Q: What surface of the target does this binder cover?

A: A largely helical face of a bacterial DNA alkylation repair protein, where tryptophans and small nonpolar side chains lie among arginines and lysines. Every structure and binding effect described here is a computed prediction, not a measurement.

Q: The target sequence is: MRWLRQQISDAAVQRWARRNDLWWRRAALVATTVLNTKSHGGQGDTARTLAIATLLVADSEDMIVKALSWGLRCLAPWDPHAVELFLAQHDENLAARVKREVRNKLETGLKNPPMRT

The starting minibinder, of 82 residues, is: QSIEELLEELMKLIQEMMKYFGQYEDDDFDEETAEALAKFVIYLARFEASGNRMSPEELRKLKAQFLEAFRDLQRAFERRRR

Predicted complex (target, then binder):
Amino acid sequence: MRWLRQQISDAAVQRWARRNDLWWRRAALVATTVLNTKSHGGQGDTARTLAIATLLVADSEDMIVKALSWGLRCLAPWDPHAVELFLAQHDENLAARVKREVRNKLETGLKNPPMRT
Amino acid sequence: QSIEELLEELMKLIQEMMKYFGQYEDDDFDEETAEALAKFVIYLARFEASGNRMSPEELRKLKAQFLEAFRDLQRAFERRRR
């Protein structure tokens, strides 16, 4: 299955993820988010989501870290075990924010659940 | 207006949209946000694939499409922040 009702190739999104320009890398993660959205015919796409996420696991730019968290959180309802495995596989390279927010989503359904203490 | 000027204007618009997205990435999105983001990604793909071969008319149309998607995204985020 191609991206967004076959309007975008896998090669294009992977090129964006490899660009020096921060905004292209972020656009690649936005594309994965949309794949996992029911309103656009998304059915969850673990392989495409994690291929892009893997390219960007060690990227420390704040806007990439935020987008990576968002992309993984959108996949989580569709394939929670794949997301859990991804976090474990990339524990050393993932920013703490990504691990915290994605685990929260997996456990509670919320990025930032209310805290009592 | 030259092709070079149109390309510069389009690149600046895309950069502004990406900065705007940074303010609102912390939320899970609704259908309207998802639609605006899907349009943005589609238009990015068209620009990346063909932008250097587009006529001035095609670039103006693409810029208008980006502006439409930007306005849709802004409206969706503002509704969520009420």

Each trial mutates the best binder so far, the parent. Would Q15K+E25Q help or hurt the interaction?

A: Hurt, by prediction. The binder's Q15, in helix 1, only grazes target W23, while its loop residue E25 lies against target K66 and forms a salt bridge with R26. Glutamine removes that charge, but the variant has no reliable pose, and neither mutation can be singled out.

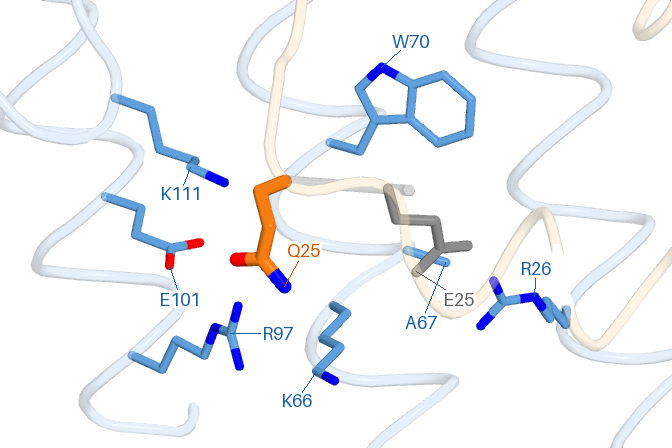
E25Q laid onto the parent's pose near target R26, K66 and W70, with the old side chain gray, the new one orange and target residues blue. Throughout, dashed lines are the polar contacts of just the one model drawn; the description keeps to bonds found in a majority of the models.

Q: Does R46L+F47L improve affinity?

A: No, predicted affinity drops sharply. In the binder's helix 2, R46 brushes target Q7 and F47 rests on target W24. Leucine may be a poor substitute for that aromatic pairing, though the variant cannot be placed with confidence and either mutation could be responsible.

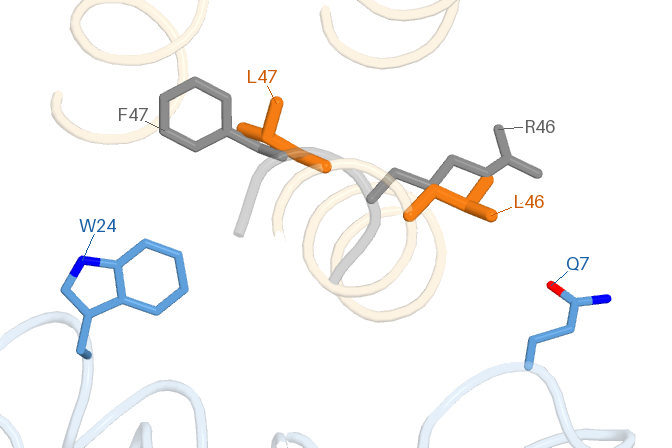
R46L+F47L beside target Q7 and W24.

Q: Suppose E25A+E31P is introduced. What happens to binding?

A: It is expected to weaken. Alanine cannot keep the salt bridge to target R26, and proline constrains the backbone where helix 2 meets target S39. Both are plausible costs, but the new contacts are uncertain.

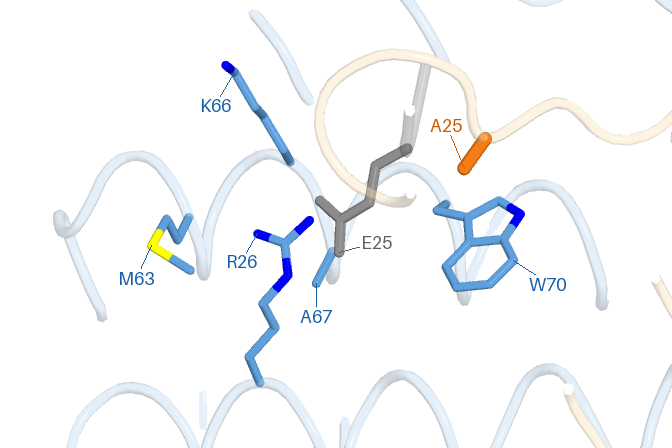
E25A near target R26, K66 and W70.

Q: Does E25G+F29W+A34F retain, exceed or fall short of the parent's binding?

A: It falls short in the prediction, with no dependable pose. The binder's F29 nestles among target T33, T37, W70 and C74, and its A34 also meets T37. Larger rings may crowd that area, while glycine removes the charge at 25.

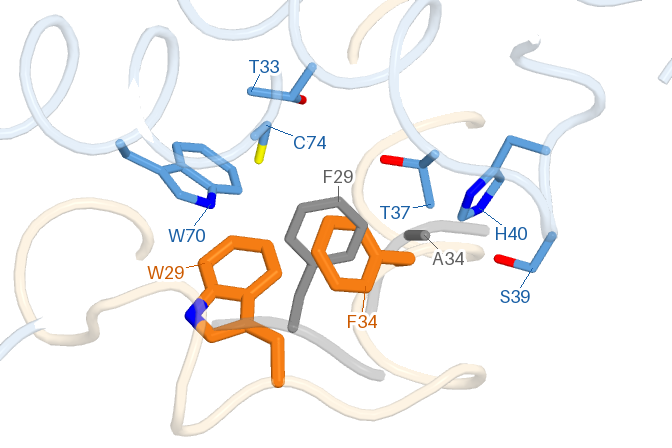
F29W+A34F among target T33, T37, H40, W70 and C74.

Q: Is binding worse or better with E25Q alone?

A: Worse, as modelled. Glutamine is about the size of glutamate but neutral, which suggests that this parent benefits from the salt bridge to target R26. Where the glutamine would sit is unresolved.

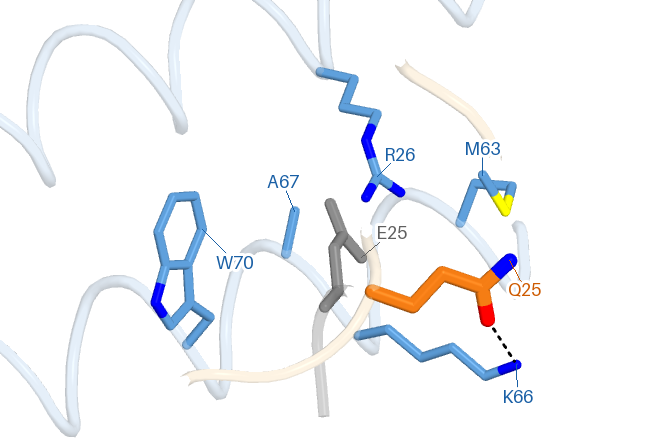
E25Q near target R26, M63, K66 and W70.

Q: Would K19R help or hurt?

A: Neither, really: predicted binding is about the same, so the parent stays. This helix 1 position keeps its positive charge and makes no lasting target contact with either side chain. Elsewhere, binder A38 loses touch with target H40.

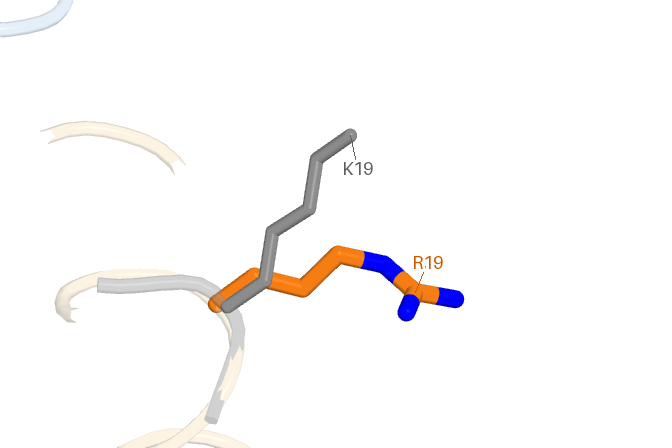
K19R, with the parent laid onto the new pose and no target residue close enough to draw.

Q: Does R46V improve affinity?

A: No, computed affinity drops, and no clear pose emerges. Binder R46 only skims target Q7, so the contacts do not explain this. Valine's poor fit to helical backbones is one possibility.

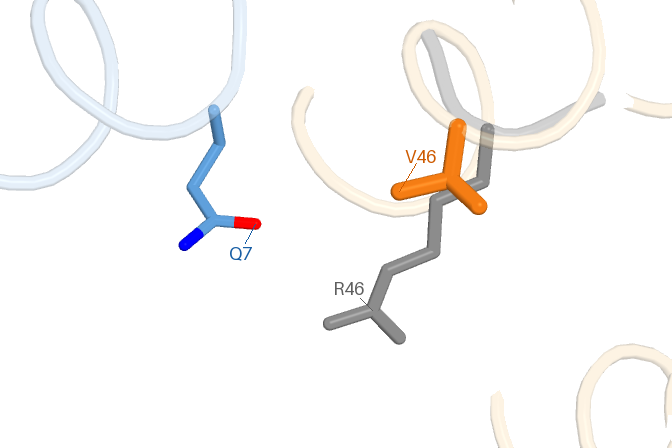
R46V beside target Q7.

Q: Suppose the binder carries V41L. What happens?

A: Binding is predicted to improve, and this becomes the parent. From helix 2, valine touches target L4, I8, W16, V30 and A31. Leucine trades I8 and W16 for A27 and V34, so its longer reach seems to suit this nonpolar patch. Binder E48 also gains a hydrogen bond to target W16, although the loop loses salt bridges to target R26 and K111.

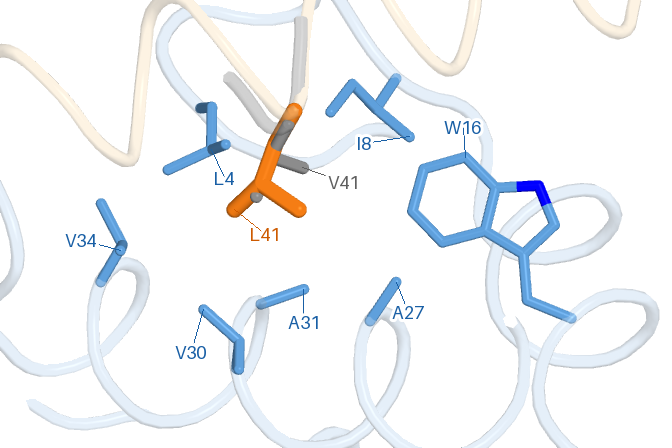
V41L among target L4, I8, W16, A27, V30, A31 and V34.

Q: Does E25A+D26E+E48A match, exceed or fall short of this parent?

A: Its predicted binding falls far short, and its placement is uncertain. In the parent, E25 pairs with target K66 and R97, and E48 with target R15 and R19, besides bonding to W16. Binder D26 hardly reaches target K111. Stripping two acids from a basic surface is a likely cost, though the mutations are not separated.

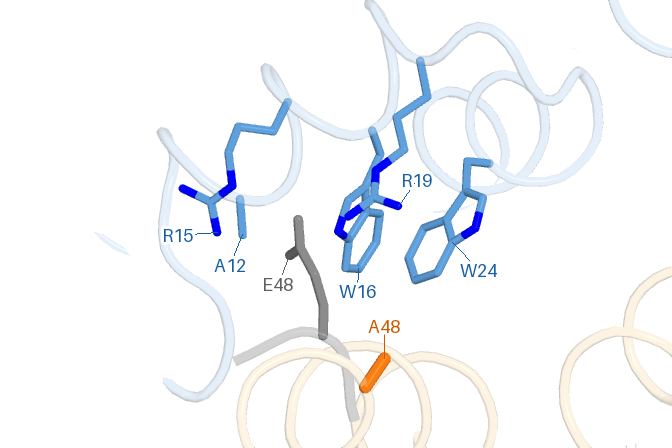
E48A laid onto the parent's pose near target R15, W16, R19 and W24.

Q: Is binding worse or better with M11D+Q15K+F21H?

A: Far better, by prediction, and all three helix 1 mutations carry forward. Binder F21 lies against target R26 and V30, whereas histidine, a ring with polar nitrogens, hydrogen-bonds to R26 and leans on W70. Binder K15 settles onto target W23, which glutamine only grazes. Position 11 has no stable contact before or after. Binder M18 also gains target V30, and binder G22 a backbone hydrogen bond to target K66. No single mutation can take the credit.

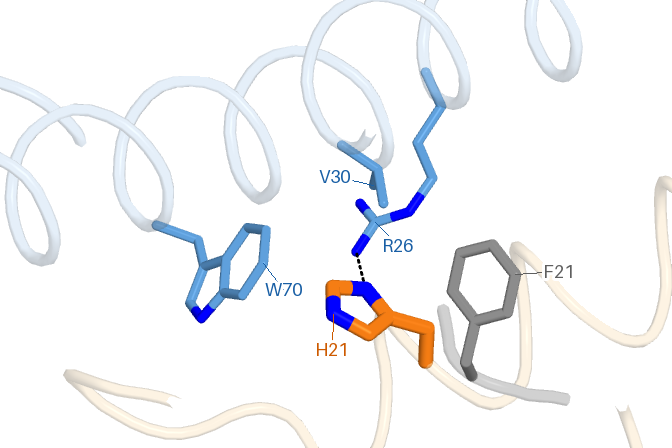
F21H beside target R26, V30 and W70.

Q: Would K15E+D26P+L41D help or hurt?

A: Hurt badly, according to the prediction, leaving no trustworthy pose. Aspartate puts a charge where binder L41 meets target A31, and burying charge in a nonpolar patch is usually costly. Proline may also disturb binder D26's backbone hydrogen bond with target W70, and K15E reverses the charge beside target W23.

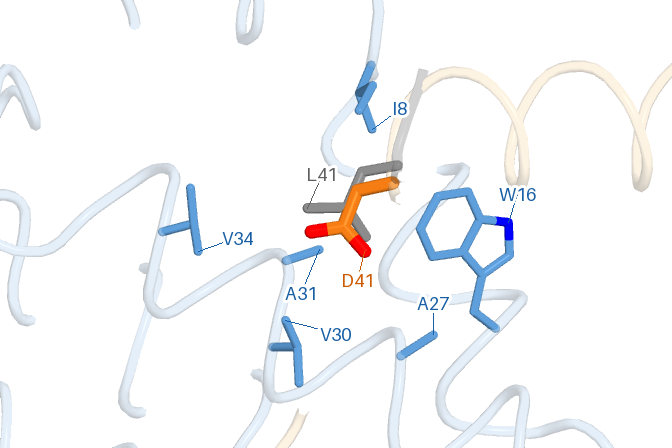
L41D laid onto the parent's pose near target A27, V30, A31 and V34.

Q: Does E25Q+L44M improve affinity?

A: Yes, modelled affinity improves, making this the parent. Glutamine gives up what is now a salt bridge to target R73, stays against W70, and hydrogen-bonds to R26 and the backbone of K66. In helix 2, methionine keeps leucine's contacts with target W16 and W24 and adds A27. E25Q alone is unfavorable in the starting design, so either its changed surroundings now suit an amide or L44M outweighs its cost.

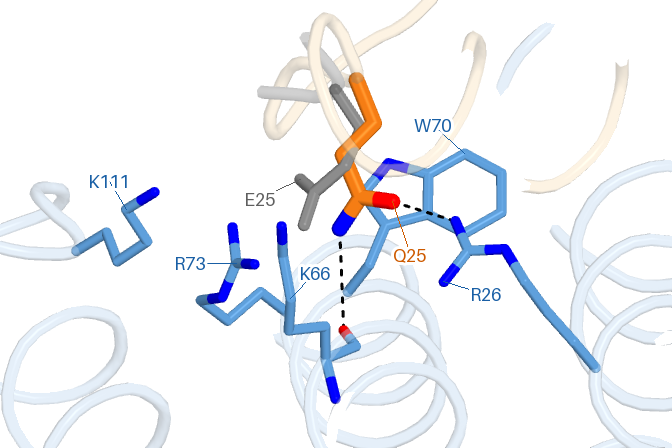
E25Q among target R26, K66, W70 and R73.

Q: Suppose Q25I is introduced. What happens to binding?

A: It is predicted to weaken. Isoleucine's side chain cannot make glutamine's hydrogen bonds to target R26 and K66, and it finds no lasting contact of its own. Salt bridges from binder D27 to target K105 and from binder E48 to target R19 also go. The position appears to need suitable polar pairing.

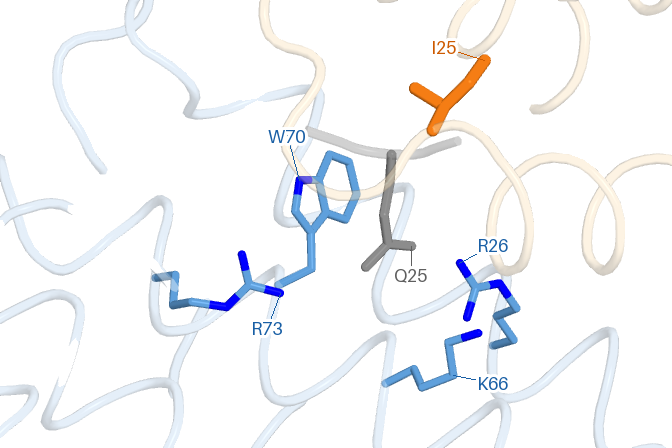
Q25I near target R26, K66, W70 and R73.

Q: Does M18L+L41M retain, exceed or fall short of the parent's binding?

A: It falls short, as computed. Leucine at 18 keeps target W23 and A27 but loses R26, including a backbone hydrogen bond. Methionine at 41 touches the same target residues as leucine: A27, V30 and A31. Binder I14 also leaves target W24, and binder D11 nears the like-charged target D21. The contacts point toward position 18, without clearing L41M.

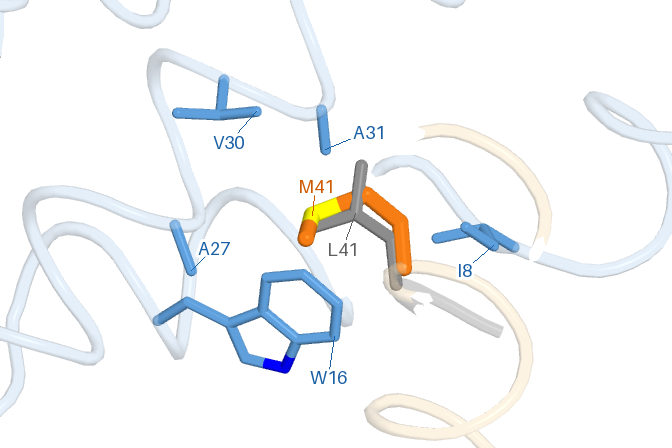
L41M near target A27, V30 and A31.

Q: Is binding worse or better with M18W+G22Y+E35W?

A: Far worse in the prediction, and the binder shifts. Tryptophan at 18 keeps target W23 but trades R26 and A27 for W24. Tyrosine at 22 meets target W23 in place of glycine's backbone hydrogen bond to K66. Position 35 goes from brushing target M1 to lying against W3, L4 and H40. Binder I14, K15 and K19 lose their tryptophan contacts, so the added bulk seems to displace helix 1.

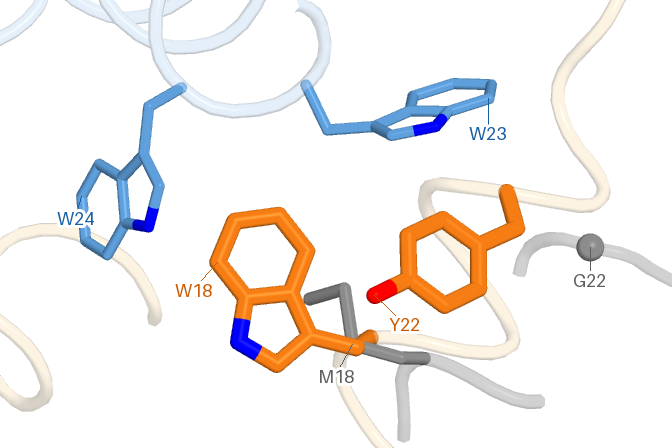
M18W+G22Y beside target W23 and W24, with the parent laid onto the new pose.

Q: Would L41M+I42Y+R46A help or hurt?

A: Hurt greatly, as modelled. Binder I42 touches target L4, Q7 and I8, whereas tyrosine keeps only Q7. Position 41 keeps its partners, and 46 has no steady ones either way. Binder D27 loses target K105, and binder A38 loses target M1. A poorly fitting tyrosine is plausible, but is not tested alone.

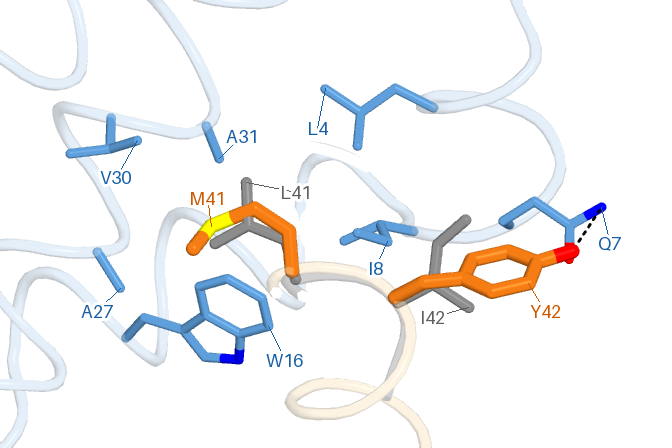
L41M+I42Y among target L4, Q7, I8, A27, V30 and A31.

Q: Which design is best overall?

A: The one carrying M11D+Q15K+F21H+E25Q+V41L+L44M, predicted to bind far better than the start, with a confidently modelled interface. Its sequence is: QSIEELLEELDKLIKEMMKYHGQYQDDDFDEETAEALAKFLIYMARFEASGNRMSPEELRKLKAQFLEAFRDLQRAFERRRR

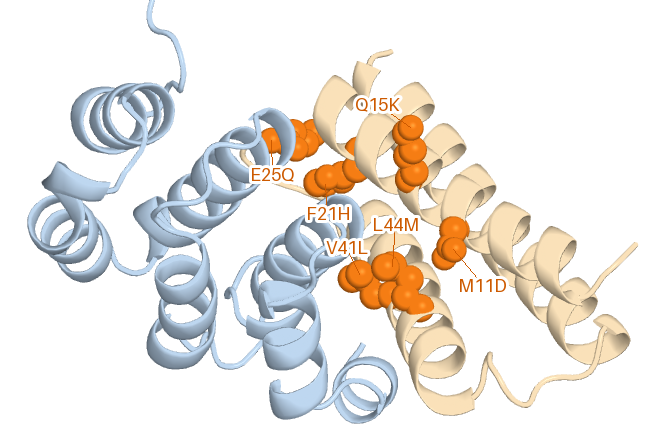
The whole final complex, with the target pale blue, the binder pale orange and side chains that differ from the start as orange spheres.

Q: What does this target want from a binder?

A: The predictions favor medium-sized nonpolar side chains along helix 2: L41 against target A27, V30 and A31, I42 against target L4 and I8, and M44 against target W16 and W24. Of the kept mutations, only V41L shows its benefit alone. Nearby, the binder's aromatic F47 covers target W24, and its acidic E48 pairs with target R15 and R19.

In helix 1 and the loop, they favor the long, flexible K15 and M18 against target W23, the hydrogen-bonding H21 and Q25 at target R26 and W70, and a small G22 by target K66. Binder D27 supplies an acid for target R73 and K105, and binder F29 a ring for target W70 and C74.

They disfavor isoleucine at 25 and valine at 46, even though 46 makes little contact. On the less certain evidence of combined mutations, they also argue against a charge at 41, losing the acid at 48, and bulky aromatics at 18, 22 or 42.